# Reshaping a nanobody against a sugar transferase

The target is a sugar transferase, or possibly one domain of it.

Target: MDPQYYEFKSLCKDNSNKMIVFNKDYLDLKKQFIQAMMNNSNIRIKNNGIKYFYNEKLNETFTYYDIKDTIKSEKRNGNIITIVYDKKYKKMPKPFATYIRYKYENDGVFLRGDEGSGLYFTYEEVFTCSYFDNFK

Starting nanobody, numbered sequentially along the chain: QVQLVESGGGLVQPGGSLRLSCAASGSISSLYEMGWYRQAPGEQRESVASMDSGGITDYADSVKGRFTISRDNAKNTVALQMNSLKPEDTAVYYCHALKKRGGYYKEYWGQGTQVTVSS

The two are predicted to dock like this:
């Protein structure tokens, strides 16, 4: 039993200090774009095929690609990988937020259970915390 | 257990097109995200394109406007239409999927399909 597997699961449950926000005005733009896409509202298409959204509160147009997550650092400690991301808006030099992603990578032989397959062996276990979806 | 099987790789001239396909089989309920990575010789594996179950896509900057990911949720297949191919797109392309496991995802990988762009 790998103690770092249980450490990884604990890291995925602890939501504290996962994201530090420097400017909240930009934090929800990507969610607003996704919601507009799902509701088929306020989305327009430029001549080059790129979709865009007008944010009335900020008086700005933006595209999905105007918010970029870039890796600030990546550190491996045994089987746990810690990745810190910066969130930047357009060409601004400073990020408006940073957040942490944890991954677990273990090369080994494992016996696992699965609802659809029953018991099986696997040679590699790769996991990533699901809270990451809330930040990207 | 989930198995991912890629197809559609091959040799193509610069400026040409290829369509990759990946089918997921096994216990495929709860598959959340499917997509493509690639790895050129001597390089690290990099994300190319992904699509979640809600249809939200994400592309690497180097392929935007040239590659299109599409997904058939009923068949749990994902395809990558690659247009305007360049020699730098030469790589082994891997299908990738995430399956939800409570507070985390298990990642699954295909064995890869070779794409070679050469005149």
């Amino acid at each position: 039993m790998d103690p770092q597997y249980y450490e990884f699961k604990s890291l995925c449950k602890d939501n504290s200090n996962k994201m530090i926000v420097f400017n909240k005005d930009y934090l929800d733009l990507k969610k607003q774009f996704i919601q507009a896409m799902m509701n088929n509202s306020n989305i327009r298409i430029k001549n080059n095929g790129i979709k865009y959204f007008y944010n009335e509160k900020l008086n700005e147009t933006f595209t999905y690609y105007d918010i970029k997550d870039t890796i600030k650092s990546e550190k491996r400690n045994g089987n746990i990988i810690t990745i810190v991301y910066d969130k930047k808006y357009k060409k601004m030099p400073k990020p408006f937020a940073t957040y942490i992603r944890y991954k677990y990578e273990n090369d080994g032989v494992f016996l696992r259970g699965d609802e659809g397959s029953g018991l099986y062996f696997t040679y590699e276990e790769v996991f990533t915390c699901s809270y990451f979806d809330n930040f990207k | 257990q989930v198995q991912l099987v890629e197809s559609g790789g091959g040799l193509v001239q610069p400026g040409g097109s290829l369509r990759l396909s990946c089918a997921a089989s096994g216990s495929i309920s709860s598959l959340y995200e499917m997509g493509w990575y690639r790895q050129a010789p001597g390089e690290q594996r990099e994300s190319v394109a992904s699509m979640d179950s809600g249809g939200i896509t994400d592309y690497a900057d180097s392929v935007k406007g040239r590659f299109t990911i599409s997904r058939d949720n009923a068949k749990n297949t994902v395809a990558l239409q690659m247009n305007s191919l360049k020699p730098e797109d030469t790589a082994v392309y891997y299908c990738h999927a995430l399956k939800k496991r409570g507070g985390y995802y298990k990642e699954y990988w295909g064995q890869g399909t070779q794409v070679t762009v050469s005149s």

Every structure and binding outcome here is computed, and nothing has been measured.

## The middle of CDR3

Could swapping the binder's Ser27 to Asp, Tyr104 to Trp and Tyr105 to Phe boost binding? Ser27, in CDR1, grazes the target. In CDR3, Tyr104 hydrogen-bonds to target Tyr5 and rests against Phe8, Lys9 and Phe127, while Tyr105 hydrogen-bonds to target Asp133 and the Thr128 backbone.

No, predicted binding falls, and no reliable pose emerges. Losing both tyrosine hydroxyls may contribute. The starting design remains the running best.

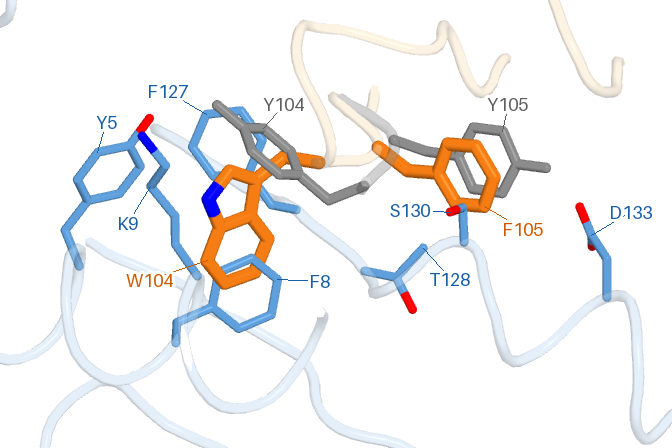
Tyr104 to Trp and Tyr105 to Phe, overlaid on the earlier pose near target Tyr5, Phe8 and Asp133, with old side chains gray, new ones orange and target residues blue. The close-ups each come from a single predicted structure, whose polar contacts are dashed; a bond that most other predictions lack is treated as absent in the text.

With Asp58 to Tyr, Tyr104 to Met and Tyr105 to Leu, does the binder become less sticky? Asp58, in CDR2, only brushes target Tyr64, and the tyrosines sit as before.

Yes, it is predicted to be less sticky, and is dropped. Its pose is uncertain, but leucine cannot hydrogen-bond to target Asp133 through its side chain, which is one possible cost.

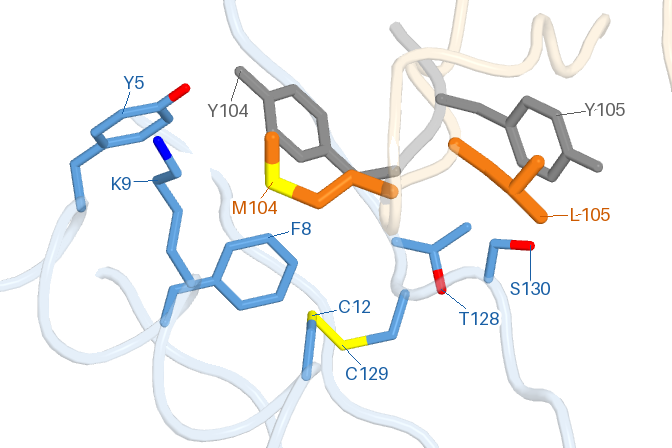
Tyr104 to Met and Tyr105 to Leu near target Tyr5, Phe8 and Thr128.

Does Gly103 to Glu leave affinity intact? This CDR3 glycine hydrogen-bonds through its backbone to target Ser130.

Predicted affinity actually rises, making this the running best. Glu103 keeps those bonds and leans on target Cys12, while binder Gly102 gains a bond to Ser130. The side chain probably fills unused space, and its negative charge suits the nearby target Lys9 and Lys13.

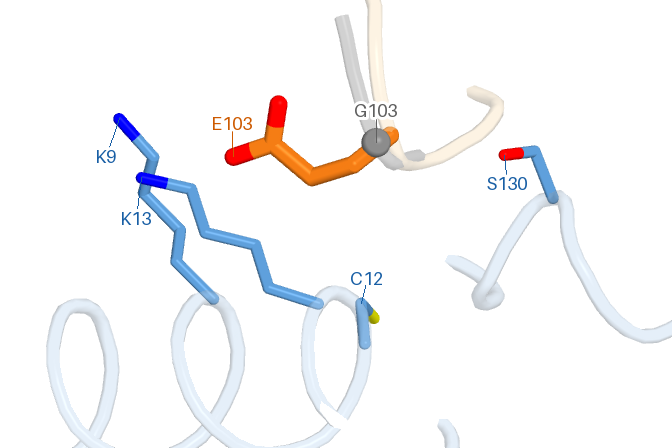
Gly103 to Glu beside target Lys9, Cys12, Lys13 and Ser130.

## CDR2 and the CDR3 strand

Could Thr57 to Trp, Tyr104 to Leu and Tyr105 to His strengthen binding? Thr57, in CDR2, skims target Tyr64, and the tyrosines still hold target Tyr5 and Asp133.

No, computed binding weakens, so the running best stands. With no dependable pose, the loss cannot be pinned on one swap.

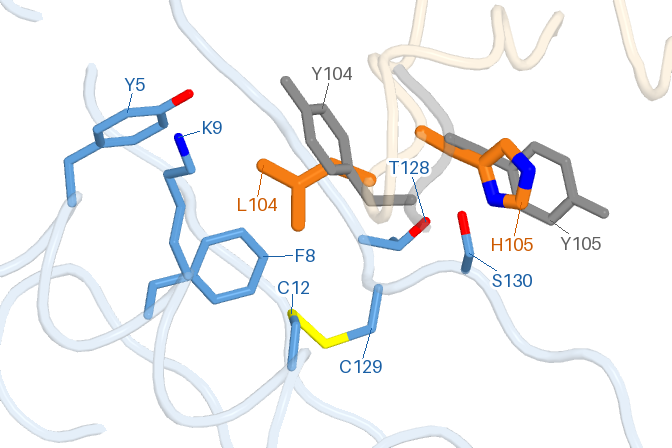
Tyr104 to Leu and Tyr105 to His near target Tyr5, Phe8 and Thr128.

Do Thr57 to Trp, Asp58 to Glu and Tyr104 to Leu loosen the binder's grip? Thr57 and Tyr104 sit as before, and Asp58 now has no stable target partner.

Yes, the predicted grip is far looser, and the design is discarded. Its pose is unresolved, and keeping Tyr105 is evidently not enough to save this combination.

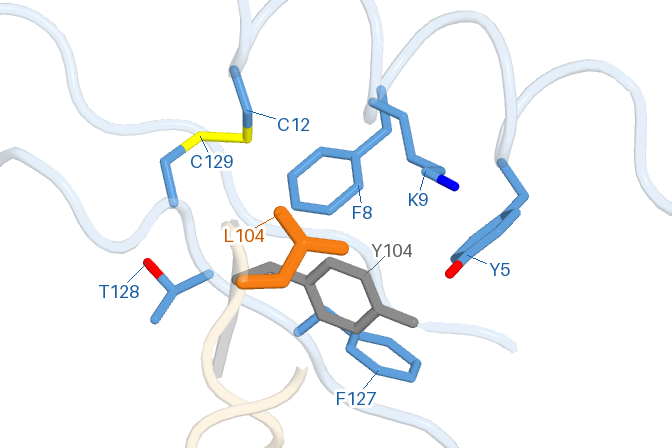
Tyr104 to Leu among target Tyr5, Phe8, Lys9 and Phe127.

Does affinity survive Thr57 to Trp with Glu107 to His? Thr57 lightly touches target Tyr64. Glu107, in CDR3, pairs its backbone with target Val126 and forms a salt bridge with target Lys103.

No, predicted affinity drops, and neither swap is kept. The lost salt bridge might matter here, though the model offers no trustworthy pose to check.

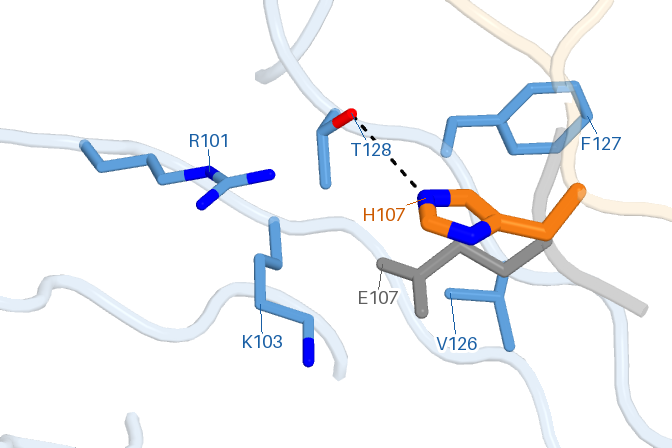
Glu107 to His near target Arg101, Lys103 and Val126.

Could Gly102 to Thr, Tyr105 to Phe and Glu107 to Ala improve binding? The old residues make backbone bonds to target Ser130, Thr128 and Val126 respectively, and the latter two also reach Asp133 and Lys103.

No, predicted binding is much weaker, with no clear pose, and the design is set aside. Removing polar groups along the strand may hurt, as may stiffening the loop at a glycine.

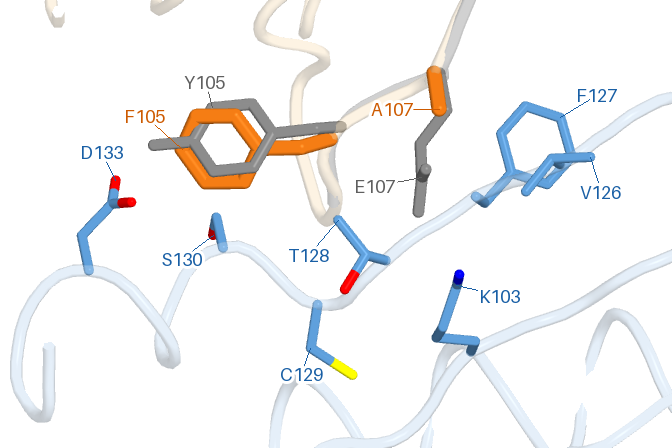
Tyr105 to Phe and Glu107 to Ala, overlaid on the earlier pose near target Lys103, Thr128 and Asp133.

With Tyr59 to Asp, Tyr105 to Arg and Glu107 to Asp, is the binder less sticky? Tyr59, in CDR2, rests on target Tyr65, while Tyr105 and Glu107 lie along the target's Val126 to Thr128 strand.

Yes, far less sticky in the prediction, so the running best is unchanged. No convincing pose forms. Trading two rings for charged side chains plausibly sacrifices packing.

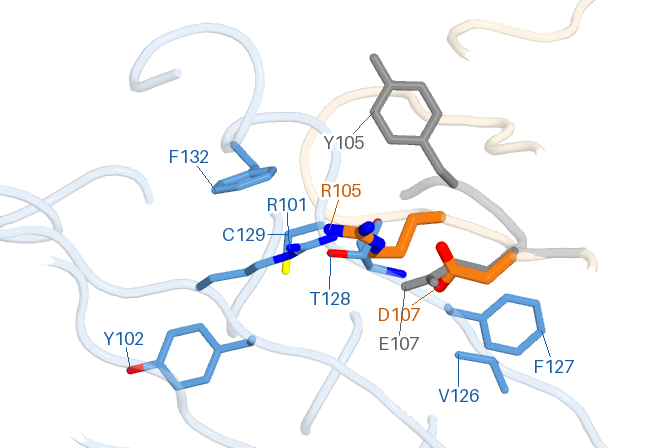
Tyr105 to Arg and Glu107 to Asp, overlaid on the earlier pose near target Arg101, Val126 and Thr128.

Do Thr57 to Trp and Leu98 to Met preserve affinity? Thr57 just reaches target Tyr64, and Leu98, in CDR3, grazes target Thr128.

Modelled affinity increases, and both swaps join the running best. Trp57 settles against Tyr64, Met98 stays peripheral, and binder Asp58 gains a salt bridge with target Lys30. The larger ring is a plausible source of the gain, although its earlier appearances show that it guarantees nothing.

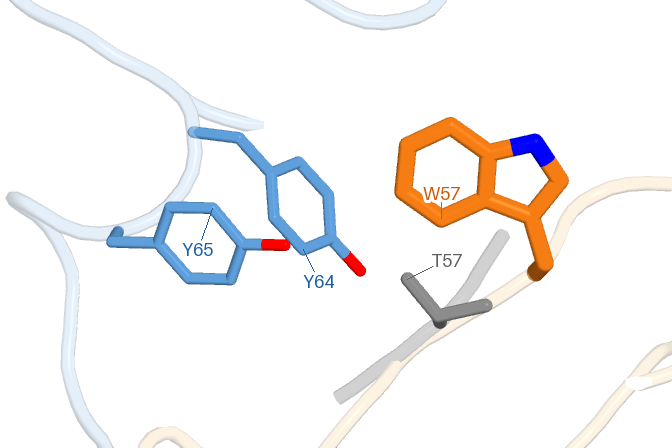
Thr57 to Trp beside target Tyr64 and Tyr65.

Could Tyr105 to His and Glu107 to His tighten binding? Tyr105 still bonds to target Asp133, and Glu107, lying over Val126 and Thr128, now pairs with target Arg101.

Yes, binding is predicted to tighten, giving a new running best. Both backbone pairings persist. His105 keeps a hydrogen bond to Asp133, while His107 gives up the salt bridge but contacts Phe127 and hydrogen-bonds to Thr128. Binder Trp57 also reaches target Ile34. Compact polar rings seem to suit this strand, yet each appeared earlier in a losing design, so context matters.

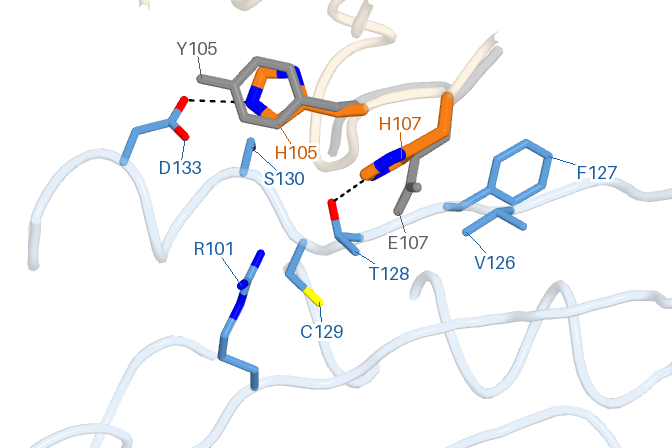
Tyr105 to His and Glu107 to His along target Val126, Phe127, Thr128 and Asp133.

## Charged contacts in CDR3 and CDR1

Do Ser27 to His, Lys100 to Ser and Glu103 to Gln weaken the binder's hold? Ser27 makes no lasting contact, and Lys100 brushes target Ser130. Glu103 now forms a salt bridge with target Lys9 and lies against Cys12 and Lys13.

Yes, the predicted hold weakens sharply, and the swaps are dropped. The pose is unreliable, but neutralizing Glu103 beside the target's lysines is a reasonable suspect.

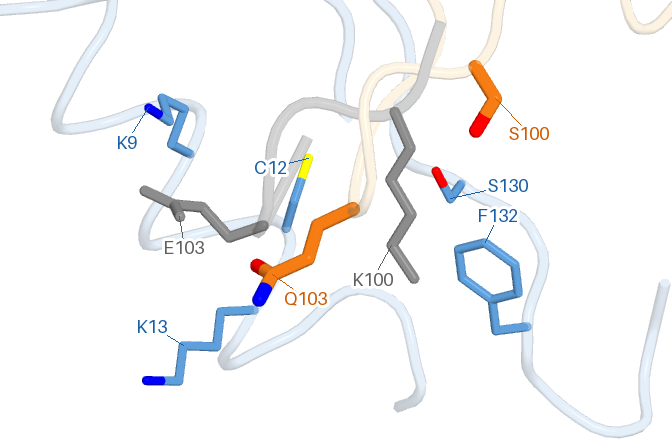
Glu103 to Gln and Lys100 to Ser near target Lys9, Lys13 and Ser130.

Does Glu103 to Gly alone leave affinity intact? The glutamate touches target Lys9, Cys12 and Lys13, with its backbone bonded to Ser130.

No, predicted affinity plunges and the pose becomes uncertain, so Glu103 stays. Glycine made those backbone bonds in the starting design, which points to the side chain's packing and charge, or to a less floppy loop.

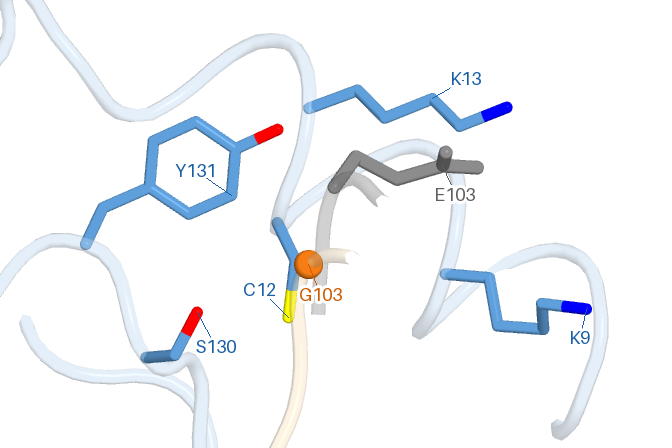
Glu103 to Gly beside target Lys9, Cys12, Lys13 and Ser130.

Could Glu33 to Leu boost binding? This CDR1 glutamate forms a salt bridge with target Lys136.

No, computed binding falls steeply, without a settled pose, and Glu33 is retained. Leucine offers the lysine no countercharge, which likely explains the loss.

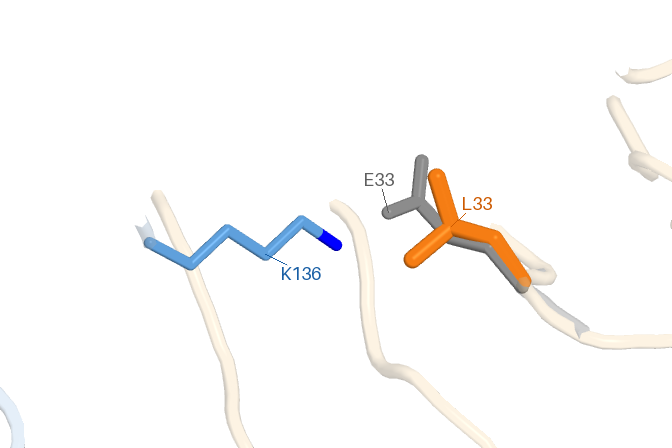
Glu33 to Leu, overlaid on the earlier pose beside target Lys136.

## CDR2 and the target's helices

With Ile56 to Leu, Tyr59 to Phe and Tyr104 to Leu, does the binder lose stickiness? In CDR2, Ile56 touches target Ile34, and Tyr59 now lies against target Tyr64 and bonds to it through the backbone. Tyr104 still bonds to target Tyr5 beside Phe8, Lys9 and Phe127.

No, it is predicted to be stickier and becomes the running best. Leu104 loses the hydrogen bond but keeps those neighbours and adds Cys12. Leu56 spreads to target Lys30, Lys31 and Lys136, while Phe59 only skims Tyr65. Binder Asp52 gains a salt bridge with Lys136, Trp57 bonds to Tyr64 and Tyr65, and Asp58 lets go of Lys30 and Tyr64. The gain may come from this wider rearrangement, since Leu104 did not succeed in other company.

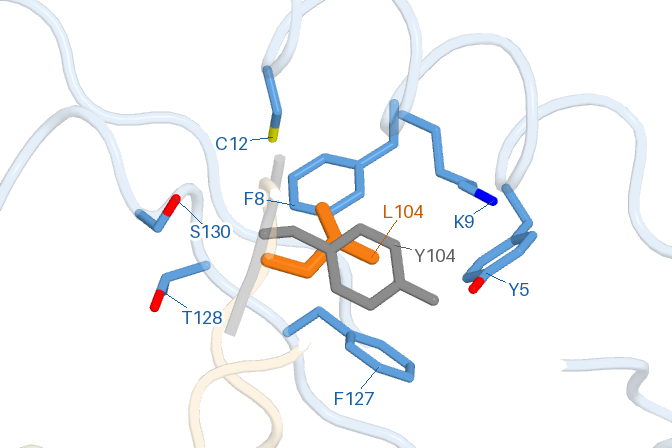
Tyr104 to Leu among target Tyr5, Phe8, Lys9, Cys12 and Phe127.

Does affinity hold up under Gly54 to Ser, Leu56 to Tyr and Trp57 to Tyr? Gly54 grazes target Ile34, Leu56 sits among Ile34 and the nearby lysines, and Trp57 contacts Phe33, Ile34, Tyr64 and Tyr65.

Predicted affinity goes up, and all three swaps are kept. Ser54 remains marginal, and Tyr56 keeps the same partners. Tyr57 loses Phe33 and the hydrogen bond to Tyr65 but packs against that residue, while binder Phe59 gains a backbone bond to it. These contacts do not clearly explain the gain.

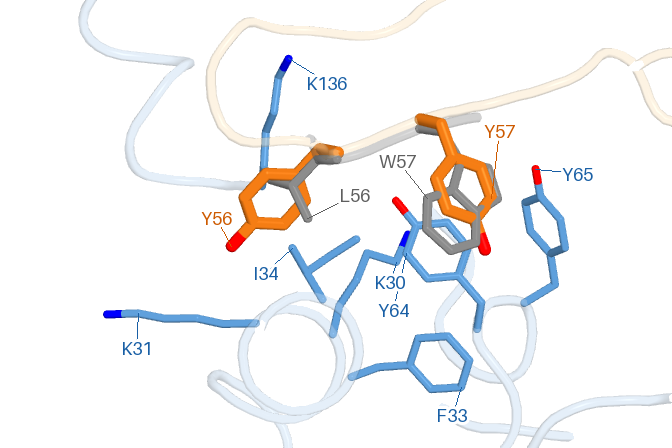
Leu56 to Tyr and Trp57 to Tyr near target Lys30, Ile34, Tyr64 and Tyr65.

## The whole interface

That last design is the overall best, with a confidently modelled interface and far better predicted binding than the start.

Final nanobody: QVQLVESGGGLVQPGGSLRLSCAASGSISSLYEMGWYRQAPGEQRESVASMDSSGYYDFADSVKGRFTISRDNAKNTVALQMNSLKPEDTAVYYCHAMKKRGELHKHYWGQGTQVTVSS

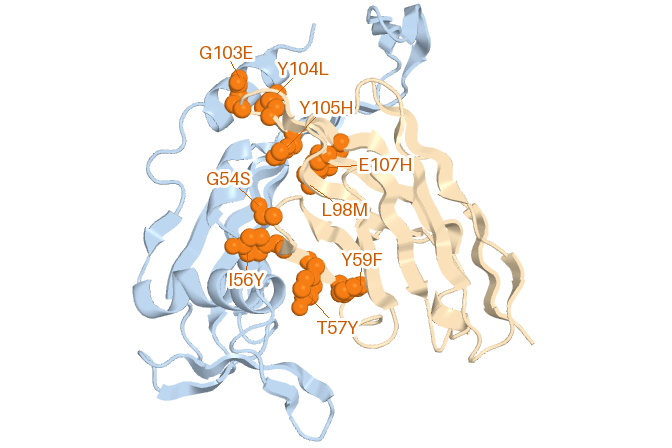
The final complex, with the target pale blue, the binder pale orange and side chains changed from the start as orange spheres.

The predictions favor a CDR3 whose backbone at 103, 105 and 107 pairs with target Ser130, Thr128 and Val126. Along it, they favor glutamate at 103, a hydrophobic side chain at 104 against target Phe8 and Phe127, and a hydrogen-bonding ring at 105 for Asp133. Histidine at 107 works alongside His105.

Elsewhere, they favor acidic residues at binder 33 and 52 facing target Lys136, and aromatic rings at 56 and 57 around target Ile34, Tyr64 and Tyr65. Most of these preferences come from combined swaps and may depend on their neighbours.

The clearest things to avoid are glycine at 103 and leucine at 33, each predicted to be very costly on its own. Phenylalanine, leucine and arginine at 105 appear only in designs with weaker predicted binding, though none is tested alone.